The target is a DUF1844 domain-containing protein from bacteria, and the binder is a nanobody.

Target sequence: MTDESYTEKQLFDMLISQSVYGVWIALGKMKNPVTDTTEVDLRSASLQIDMLEMINSRMEASLDENEKQYIDKILSELKMNFVEEEKKEEHSNDDTENKK
Starting nanobody sequence: QVQLVESGGGLVQAGGSLRLSCAASGFTLRDYFAHWYRQAPGKEREWVAAINDDGDKTHYADSVKGRFTISRDNAKNTVYLQMNSLKPEDTAVYYCNVAKLYGAHPTEEYWGQGTQVTVSS

Folding the sequences together gives this model.
């Protein structure tokens, strides 16, 4: 740790990977390494997906085309799994998203 | 003028197949997540299937998994629902829904007017 510095690109890749892992854990698709359990926490998943999208949006000018496509694709996948978990819990009974 | 129009519904015998289409006009579906919902008489509307914006991820309600397939053709600006091994319980009005998402939140959302599917025993 004291002598092997990471490049900026390596640090960015690590940050994205950690964020993606956090979403998978919150979606119950991976075990939580601290608790050794699989739990769905949709509020945590939603927040982490929002944060990852915010990070991607702020970094847009700095990403090359391959990085943009990769992050867009992983975000699409994470959002899709969020939708699946939300529907399993039958979160909404409203017909058009209206809330009471 | 933005529209989603479902088509392909009809009357079919149990065990049969139908293919529903949801065609968009006035906007491009490429950046939208798409869903099919259905509503039987006297019941709450239920989600049936979802497909992401580039079409490589899909999810299904347990009641239709293995029988229904959602797909999209972005060049034709259309989403499809292939319904096989139809059961009387699949009788409903089927609705197409599309949403552009920021994070987990819809920022633009459109609904079609629905198409009737009737499965006779």
């Amino acid at each position: 740790m004291t002598d092997e510095s990471y490049t900026e690109k390596q640090l960015f890749d690590m940050l994205i990977s950690q964020s993606v892992y956090g979403v998978w854990i919150a979606l119950g698709k991976m075990k939580n390494p601290v608790t050794d359990t699989t739990e769905v926490d949709l509020r945590s998943a939603s927040l982490q997906i929002d944060m990852l999208e915010m990070i991607n949006s702020r970094m847009e000018a700095s990403l090359d085309e391959n990085e943009k496509q990769y992050i867009d694709k992983i975000l699409s996948e994470l959002k899709m799994n969020f939708v699946e978990e939300e529907k399993k819990e039958e979160h909404s009974n409203d017909d058009t998203e209206n809330k009471k | 003028q933005v529209q989603l129009v479902e088509s392909g519904g009809g009357l079919v015998q149990a065990g049969g197949s139908l293919r529903l289409s949801c065609a968009a006009s006035g906007f491009t579906l490429r950046d939208y997540f798409a869903h099919w919902y259905r509503q039987a008489p006297g019941k709450e509307r239920e989600w049936v299937a979802a497909i992401n914006d580039d079409g490589d991820k899909t999810h299904y309600a347990d009641s239709v998994k293995g029988r229904f397939t959602i797909s999209r053709d972005n060049a034709k600006n259309t989403v499809y629902l292939q319904m096989n091994s139809l059961k009387p319980e699949d009788t409903a009005v089927y609705y197409c829904n599309v949403a552009k998402l920021y994070g987990a939140h819809p920022t633009e959302e459109y609904w079609g007017q629905g198409t009737q599917v009737t499965v006779s025993s």

Every gain, loss and neutral effect described here is a computed estimate, as are the structures; nothing was measured.

The first candidate carried the edit p.Gly103His. Residues are numbered straight along each chain, which puts Gly103 in the nanobody's CDR3 loop. There its backbone hydrogen-bonded to the target's Glu53. With histidine the nanobody was less likely to bind, by the model, so the starting design remained the best design so far. No trustworthy placement emerged for His103, so its contacts are unknown. A likely reason is size: glycine has no side chain, and histidine needs room.

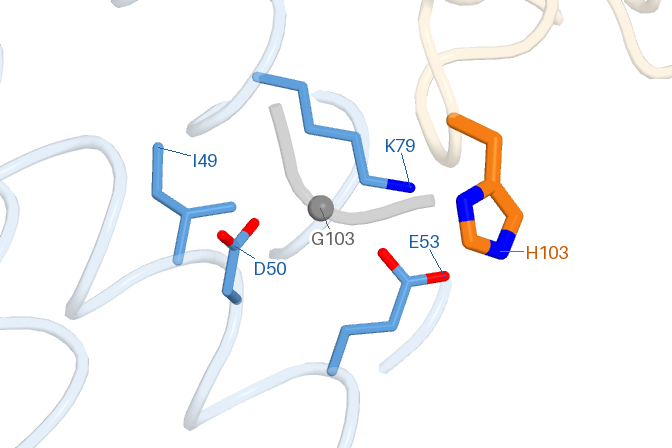
Close-up of p.Gly103His laid onto the earlier pose, with target residues Ile49, Asp50, Glu53 and Lys79. Throughout, dashed lines are the polar contacts of just the one model drawn; the text goes by what most predictions agree on, which may be fewer bonds.

In the next candidate the edit was p.Tyr102Phe, one position earlier in CDR3. Tyr102 rested against the target's Glu53. By the model, the edited nanobody was less likely to bind, and Tyr102 stayed. The model could not place Phe102 reliably. Since phenylalanine keeps the ring and loses only the hydroxyl, that polar group may have been useful here.

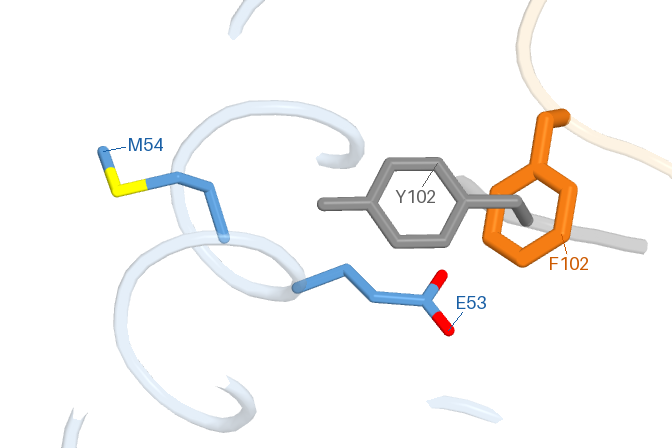
Close-up of p.Tyr102Phe laid onto the earlier pose, with target residues Glu53 and Met54.

The third candidate tested p.Leu101Trp, also in CDR3. Leu101 touched the target's Lys79 twice over, through its side chain and through a backbone hydrogen bond. Tryptophan made binding less likely, by the model, and the starting design was still the best design so far. Trp101 had no dependable pose to read contacts from. Its much larger side chain may not have fitted where leucine did.

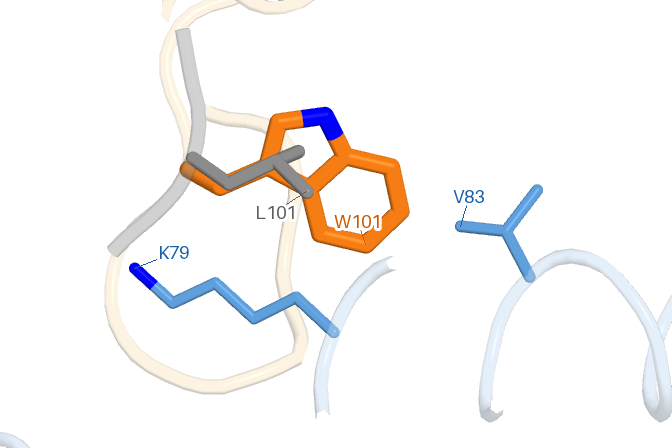
Close-up of p.Leu101Trp, with target residues Lys79 and Val83.

Attention then moved to CDR2 with p.Lys57Leu. Lys57 formed a salt bridge with the target's Glu77 and also lay against Glu77 and Met80. The edited nanobody was more likely to bind, by the model, and became the best design so far, with Leu57 carried forward. Leu57 packed against the target's Ser76, Glu77 and Met80. Elsewhere, the binder's Tyr37 exchanged a hydrogen bond to the target's Lys87 for packing, and Trp47 shifted from Lys87 to Glu84. The salt bridge was gone, so a nonpolar side chain beside Met80 probably suited this spot better than a charge.

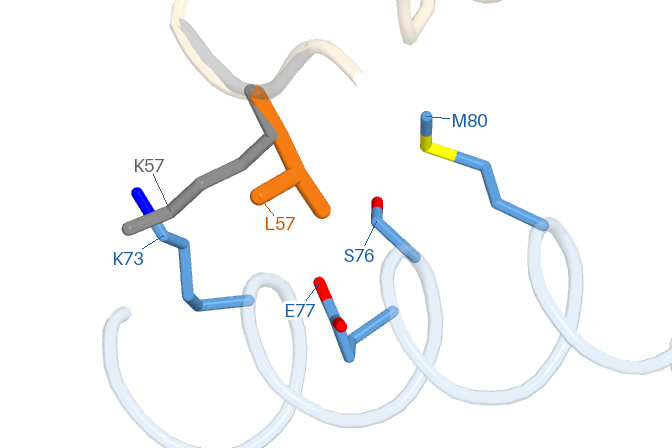
Close-up of p.Lys57Leu, the old binder laid onto the new pose, with target residues Lys73, Ser76, Glu77 and Met80.

On that new background came p.Tyr102Lys in CDR3. Tyr102 still packed against the target's Glu53, an acidic residue that might seem to invite a lysine. By the model, this candidate was far less likely to bind, and tyrosine was retained. Lys102 could not be positioned with confidence. Opposite charge alone evidently did not make up for losing tyrosine in this background, though no contacts are available to show why.

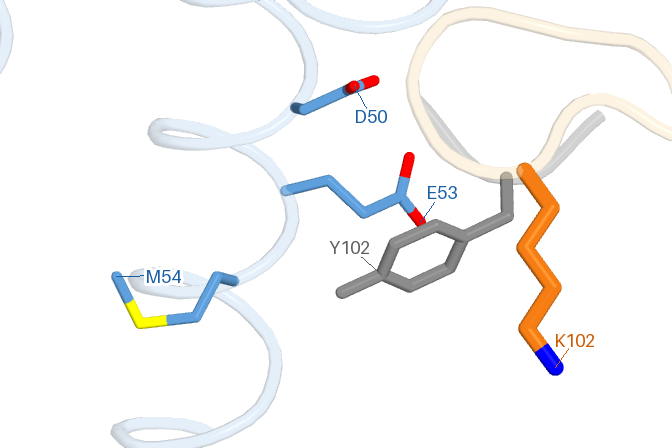
Close-up of p.Tyr102Lys laid onto the earlier pose, with target residues Asp50, Glu53 and Met54.

The following candidate brought back p.Tyr102Phe, now alongside Leu57. The tyrosine's contact was again with the target's Glu53. Binding became far less likely, by the model, and the best design so far did not change. As before, Phe102 lacked a reliable pose. The result again fits a useful role for the tyrosine hydroxyl, the only group removed.

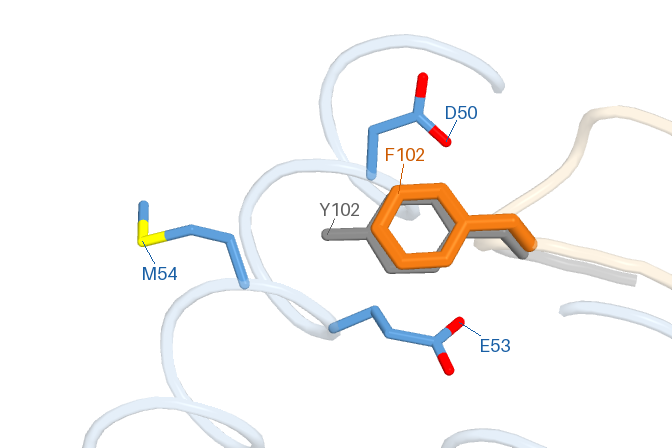
Close-up of p.Tyr102Phe, with target residues Asp50, Glu53 and Met54.

A third side chain was then tried at the same place, p.Tyr102Met. It replaced the aromatic ring that lay on the target's Glu53 with a flexible, nonpolar chain. The model judged this nanobody far less likely to bind, so Tyr102 was kept. Met102 gave no clear picture of its contacts. Methionine offers neither ring nor hydroxyl, and a purely greasy side chain may be a poor match for an acidic neighbor.

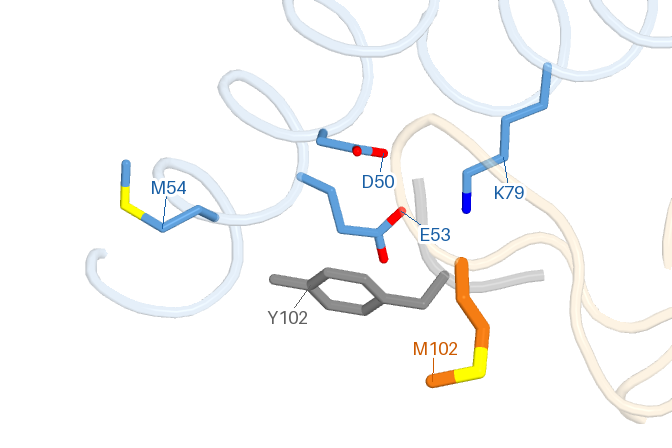
Close-up of p.Tyr102Met laid onto the earlier pose, with target residues Asp50, Glu53, Met54 and Lys79.

Back in CDR2, the edit p.Asp53Glu lengthened an acidic side chain by one carbon. In the best design so far, Asp53 made only slight contact with the target's Ser76. The longer residue made the nanobody more likely to bind, by the model, and Glu53 joined Leu57 in the best design so far. Glu53 hydrogen-bonded to Ser76, and the backbone of Leu101 regained its hydrogen bond to Lys79. In exchange, Leu57 no longer packed on Ser76, and the binder's His105 lost a hydrogen bond to Ser46. Extra reach with unchanged charge is the likely benefit.

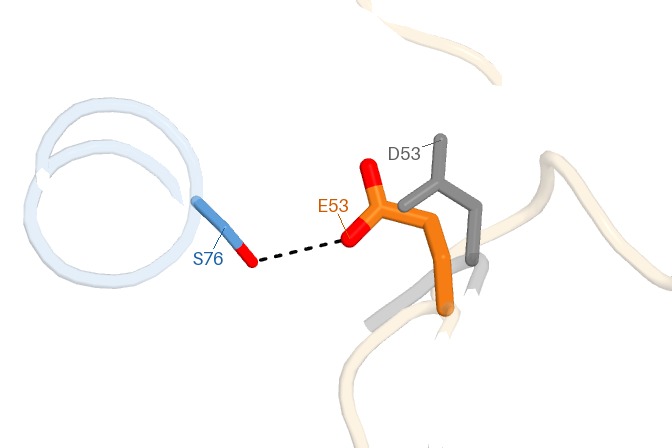
Close-up of p.Asp53Glu, with target residue Ser76.

The next candidate carried p.Pro106Val, in the later part of CDR3. Pro106 had no lasting contact with the target. The edited nanobody was nevertheless more likely to bind, by the model, and Val106 was carried forward. Val106 did not touch the target steadily either, so the contacts do not explain the gain. Proline is unusually rigid, and replacing it may have altered the loop itself, but that remains a guess.

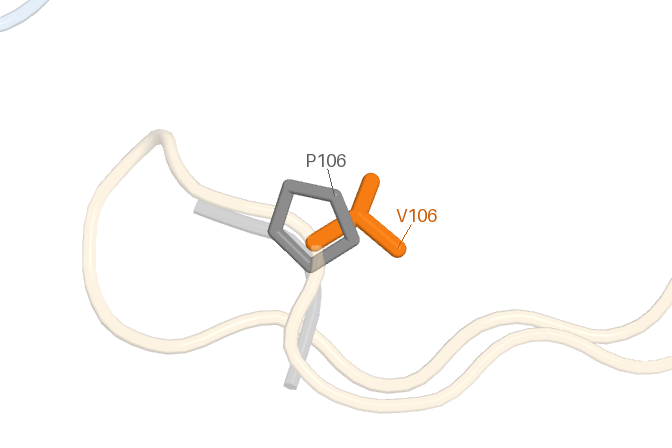
Close-up of p.Pro106Val, with no target residue near enough to be drawn.

Near the start of CDR3, p.Ala99Ile came next. Ala99 was too small to hold any steady contact with the target. With isoleucine the design was more likely to bind, by the model, and Ile99 became part of the best design so far. Ile99 packed against the target's Val83, while the framework residue Glu44 gained packing on the target's His91. Nonpolar meeting nonpolar at Val83 is a plausible source of the improvement.

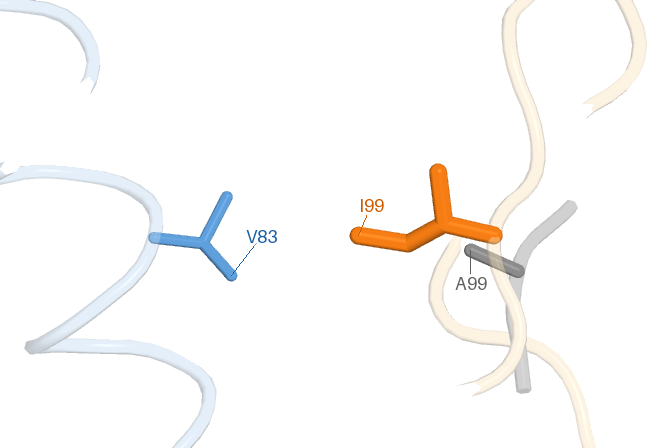
Close-up of p.Ala99Ile, with target residue Val83.

A smaller change followed in CDR2, p.Ile51Val. Ile51 only grazed the target's Met80. The candidate was about as likely to bind as before, by the model, and it was not adopted. Val51 grazed Met80 in the same way, while the binder's Glu44 lost its hydrogen bond and packing at His91. Swapping two similar nonpolar residues at the interface's edge probably matters little.

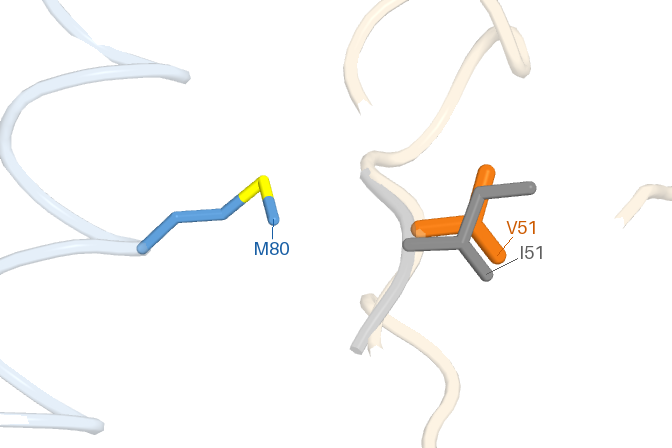
Close-up of p.Ile51Val, with target residue Met80.

Position 103 was revisited with p.Gly103Asn. Gly103 was still using its backbone to hydrogen-bond to the target's Glu53. Asparagine left the nanobody far less likely to bind, by the model, and glycine stayed. Asn103 had no pose worth interpreting. Asparagine, like histidine, adds a side chain where there was none, so lack of space is again a reasonable inference.

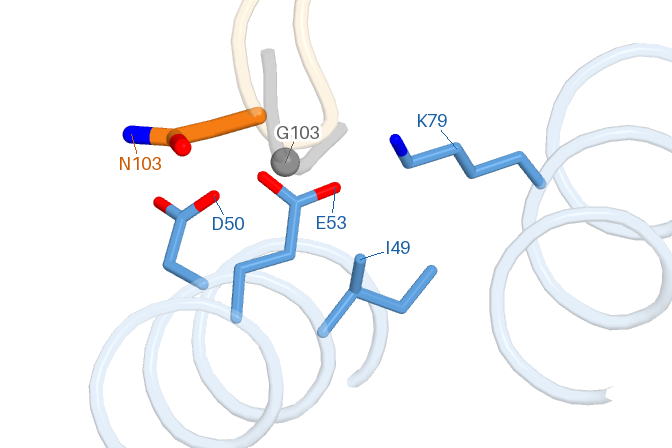
Close-up of p.Gly103Asn, with target residues Ile49, Asp50, Glu53 and Lys79.

Then p.Tyr102Lys returned, this time beside Leu57, Glu53, Val106 and Ile99. Tyr102 was packed against the target's Glu53, as it had been earlier. By the model, binding was about equally likely with either residue, and the best design so far kept its tyrosine. Lys102 made only light contact with the target's Asp50 and Glu53. Its positive charge may suit those acidic residues, but the contacts do not reveal why this background tolerated lysine when an earlier one did not.

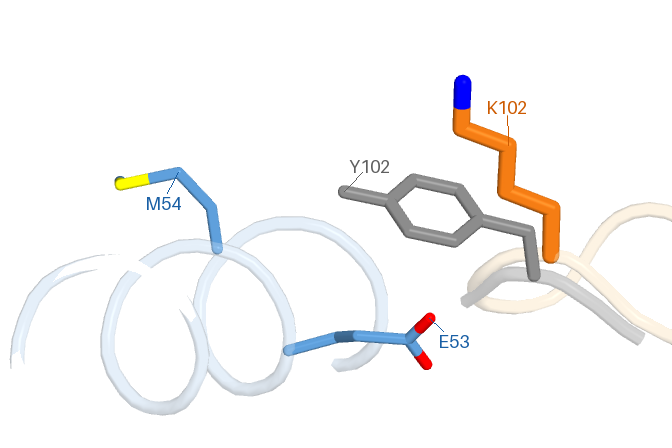
Close-up of p.Tyr102Lys, with target residues Glu53 and Met54.

Late in CDR3, p.Glu109Arg reversed a charge. Glu109 had no steady contact with the target. The change left the predicted chance of binding about the same, and Glu109 remained. Arg109 made no steady contact either. Tyr37 gained a hydrogen bond to the target's Lys87, while Glu44 lost its contacts with His91. A charge this far from the target probably has little direct influence.

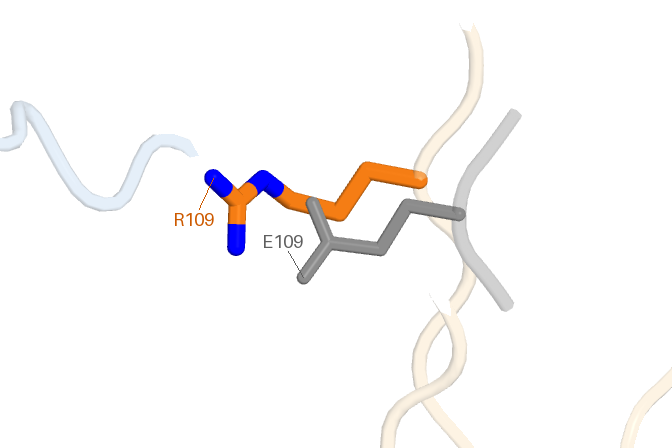
Close-up of p.Glu109Arg, with no target residue near enough to be drawn.

In CDR1, the edit p.Arg30Ser removed a long, positively charged side chain. Arg30 had not settled against the target. The model again saw no real difference in the likelihood of binding, and arginine was kept. Ser30 also stayed clear of the target, and Glu44 once more lost its hydrogen bond and packing at His91. With no contact at position 30 before or after, a neutral result is unsurprising.

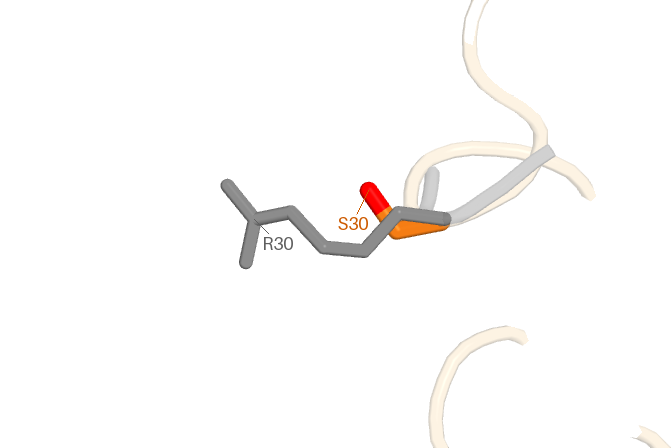
Close-up of p.Arg30Ser, with no target residue near enough to be drawn.

The CDR2 edit p.Asp56His did affect a direct contact: Asp56 formed a salt bridge with the target's Lys73. Even so, the candidate was about as likely to bind, by the model, and the best design so far stood. His56 held no steady contact with the target, and Glu44 stopped packing on His91. This salt bridge probably contributed little on balance, a reminder that a visible contact is not always a valuable one.

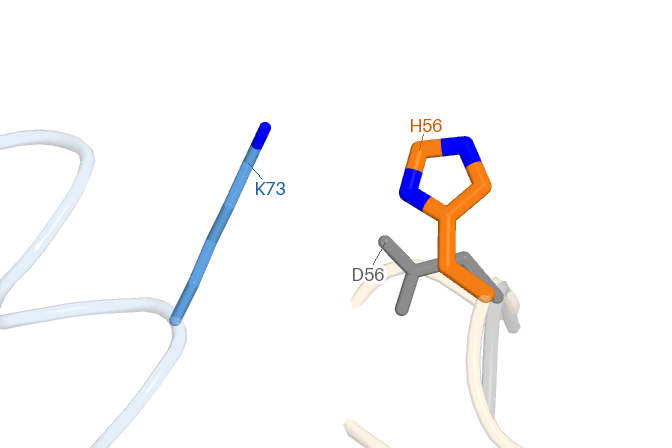
Close-up of p.Asp56His, with target residue Lys73.

With p.Ile99Val, one of the adopted residues was itself trimmed. Ile99 packed against the target's Val83. The shorter side chain made the nanobody less likely to bind, by the model, so Ile99 stayed. Val99 lost its steady hold on the target, and Glu44 lost its hydrogen bond to His91. Valine is just as nonpolar but one carbon smaller, so reach seems to matter here.

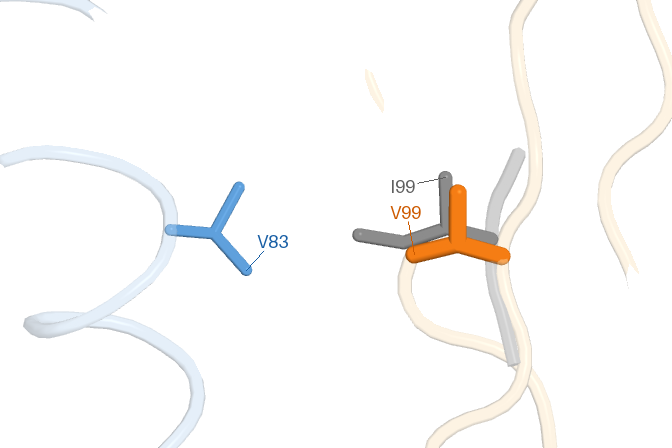
Close-up of p.Ile99Val, with target residue Val83.

Another CDR3 candidate carried p.Ala104Tyr. Small as it is, Ala104 packed against the target's Ser46, Ile49 and Phe82, and its backbone hydrogen-bonded to Asp50. Tyrosine made binding far less likely, by the model, and alanine was retained. Tyr104 could not be placed convincingly. A bulky ring in a spot already in close contact with the target probably does not fit.

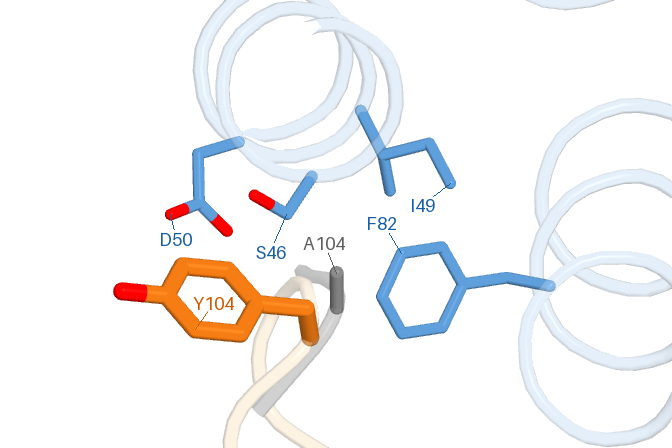
Close-up of p.Ala104Tyr, with target residues Ser46, Ile49, Asp50 and Phe82.

In CDR2, p.Thr58Val exchanged a hydroxyl for a methyl group. Thr58 brushed the target's Met80 without resting firmly on it. The edited nanobody was about equally likely to bind, by the model, and Thr58 stayed. Val58 touched Met80 just as lightly, and Glu44 lost its contacts with His91. The two side chains are similar in size, which fits the small effect.

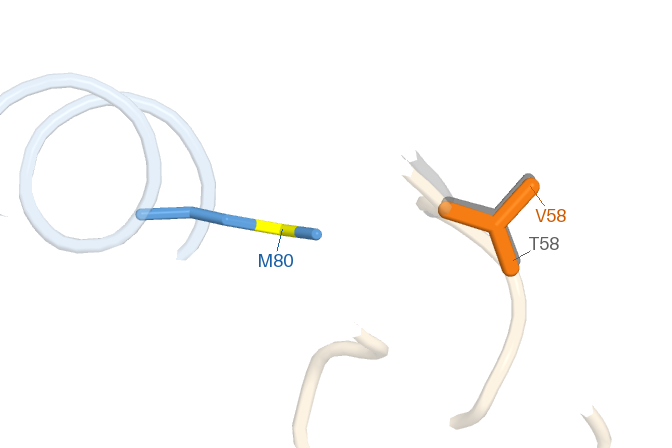
Close-up of p.Thr58Val, with target residue Met80.

The overall best was therefore the design carrying p.Lys57Leu, p.Asp53Glu, p.Pro106Val and p.Ala99Ile, far more likely to bind than the starting nanobody, by the model.

Final nanobody sequence: QVQLVESGGGLVQAGGSLRLSCAASGFTLRDYFAHWYRQAPGKEREWVAAINEDGDLTHYADSVKGRFTISRDNAKNTVYLQMNSLKPEDTAVYYCNVIKLYGAHVTEEYWGQGTQVTVSS

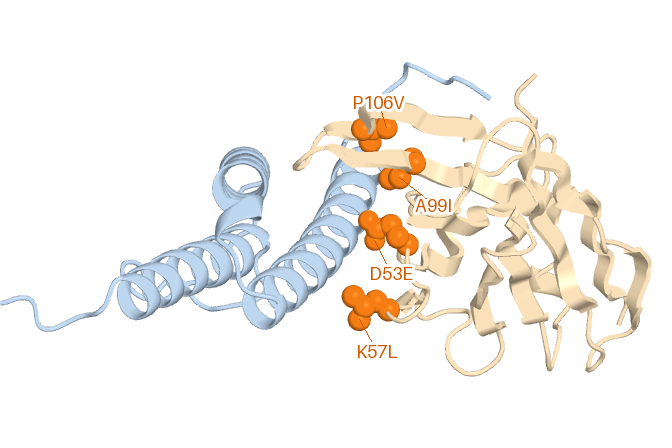
The whole final complex, target in pale blue and nanobody in pale orange, with the side chains that differ from the start as orange spheres.

What this target wants, as far as the predictions show, is a nanobody whose CDR2 and CDR3 loops match a mixed surface of greasy and charged helix residues. In CDR2, they favor a nonpolar leucine at position 57, against the target's Glu77 and Met80, and a glutamate at 53, long enough to hydrogen-bond to Ser76. In CDR3, they favor isoleucine at 99, where alanine and valine both failed to hold Val83, and leucine rather than tryptophan at 101.

Positions 103 and 104 call for very small residues, glycine and alanine, whose backbones hydrogen-bond to Glu53 and Asp50. The larger side chains tried there all did worse, so bulk is the thing to avoid. At 102, tyrosine is the safest choice: phenylalanine and methionine were unfavorable, while lysine was strongly unfavorable in one background and neutral in another. Valine at 106 was preferred to proline for reasons the contacts do not show.

Other positions appear more forgiving. Single edits at 30, 51, 56, 58 and 109 changed little, even when the salt bridge to Lys73 or Glu44's contacts with His91 disappeared. The predictions therefore favor spending effort on side chains that fit closely against the helices, and not counting on every charged contact to pay its way.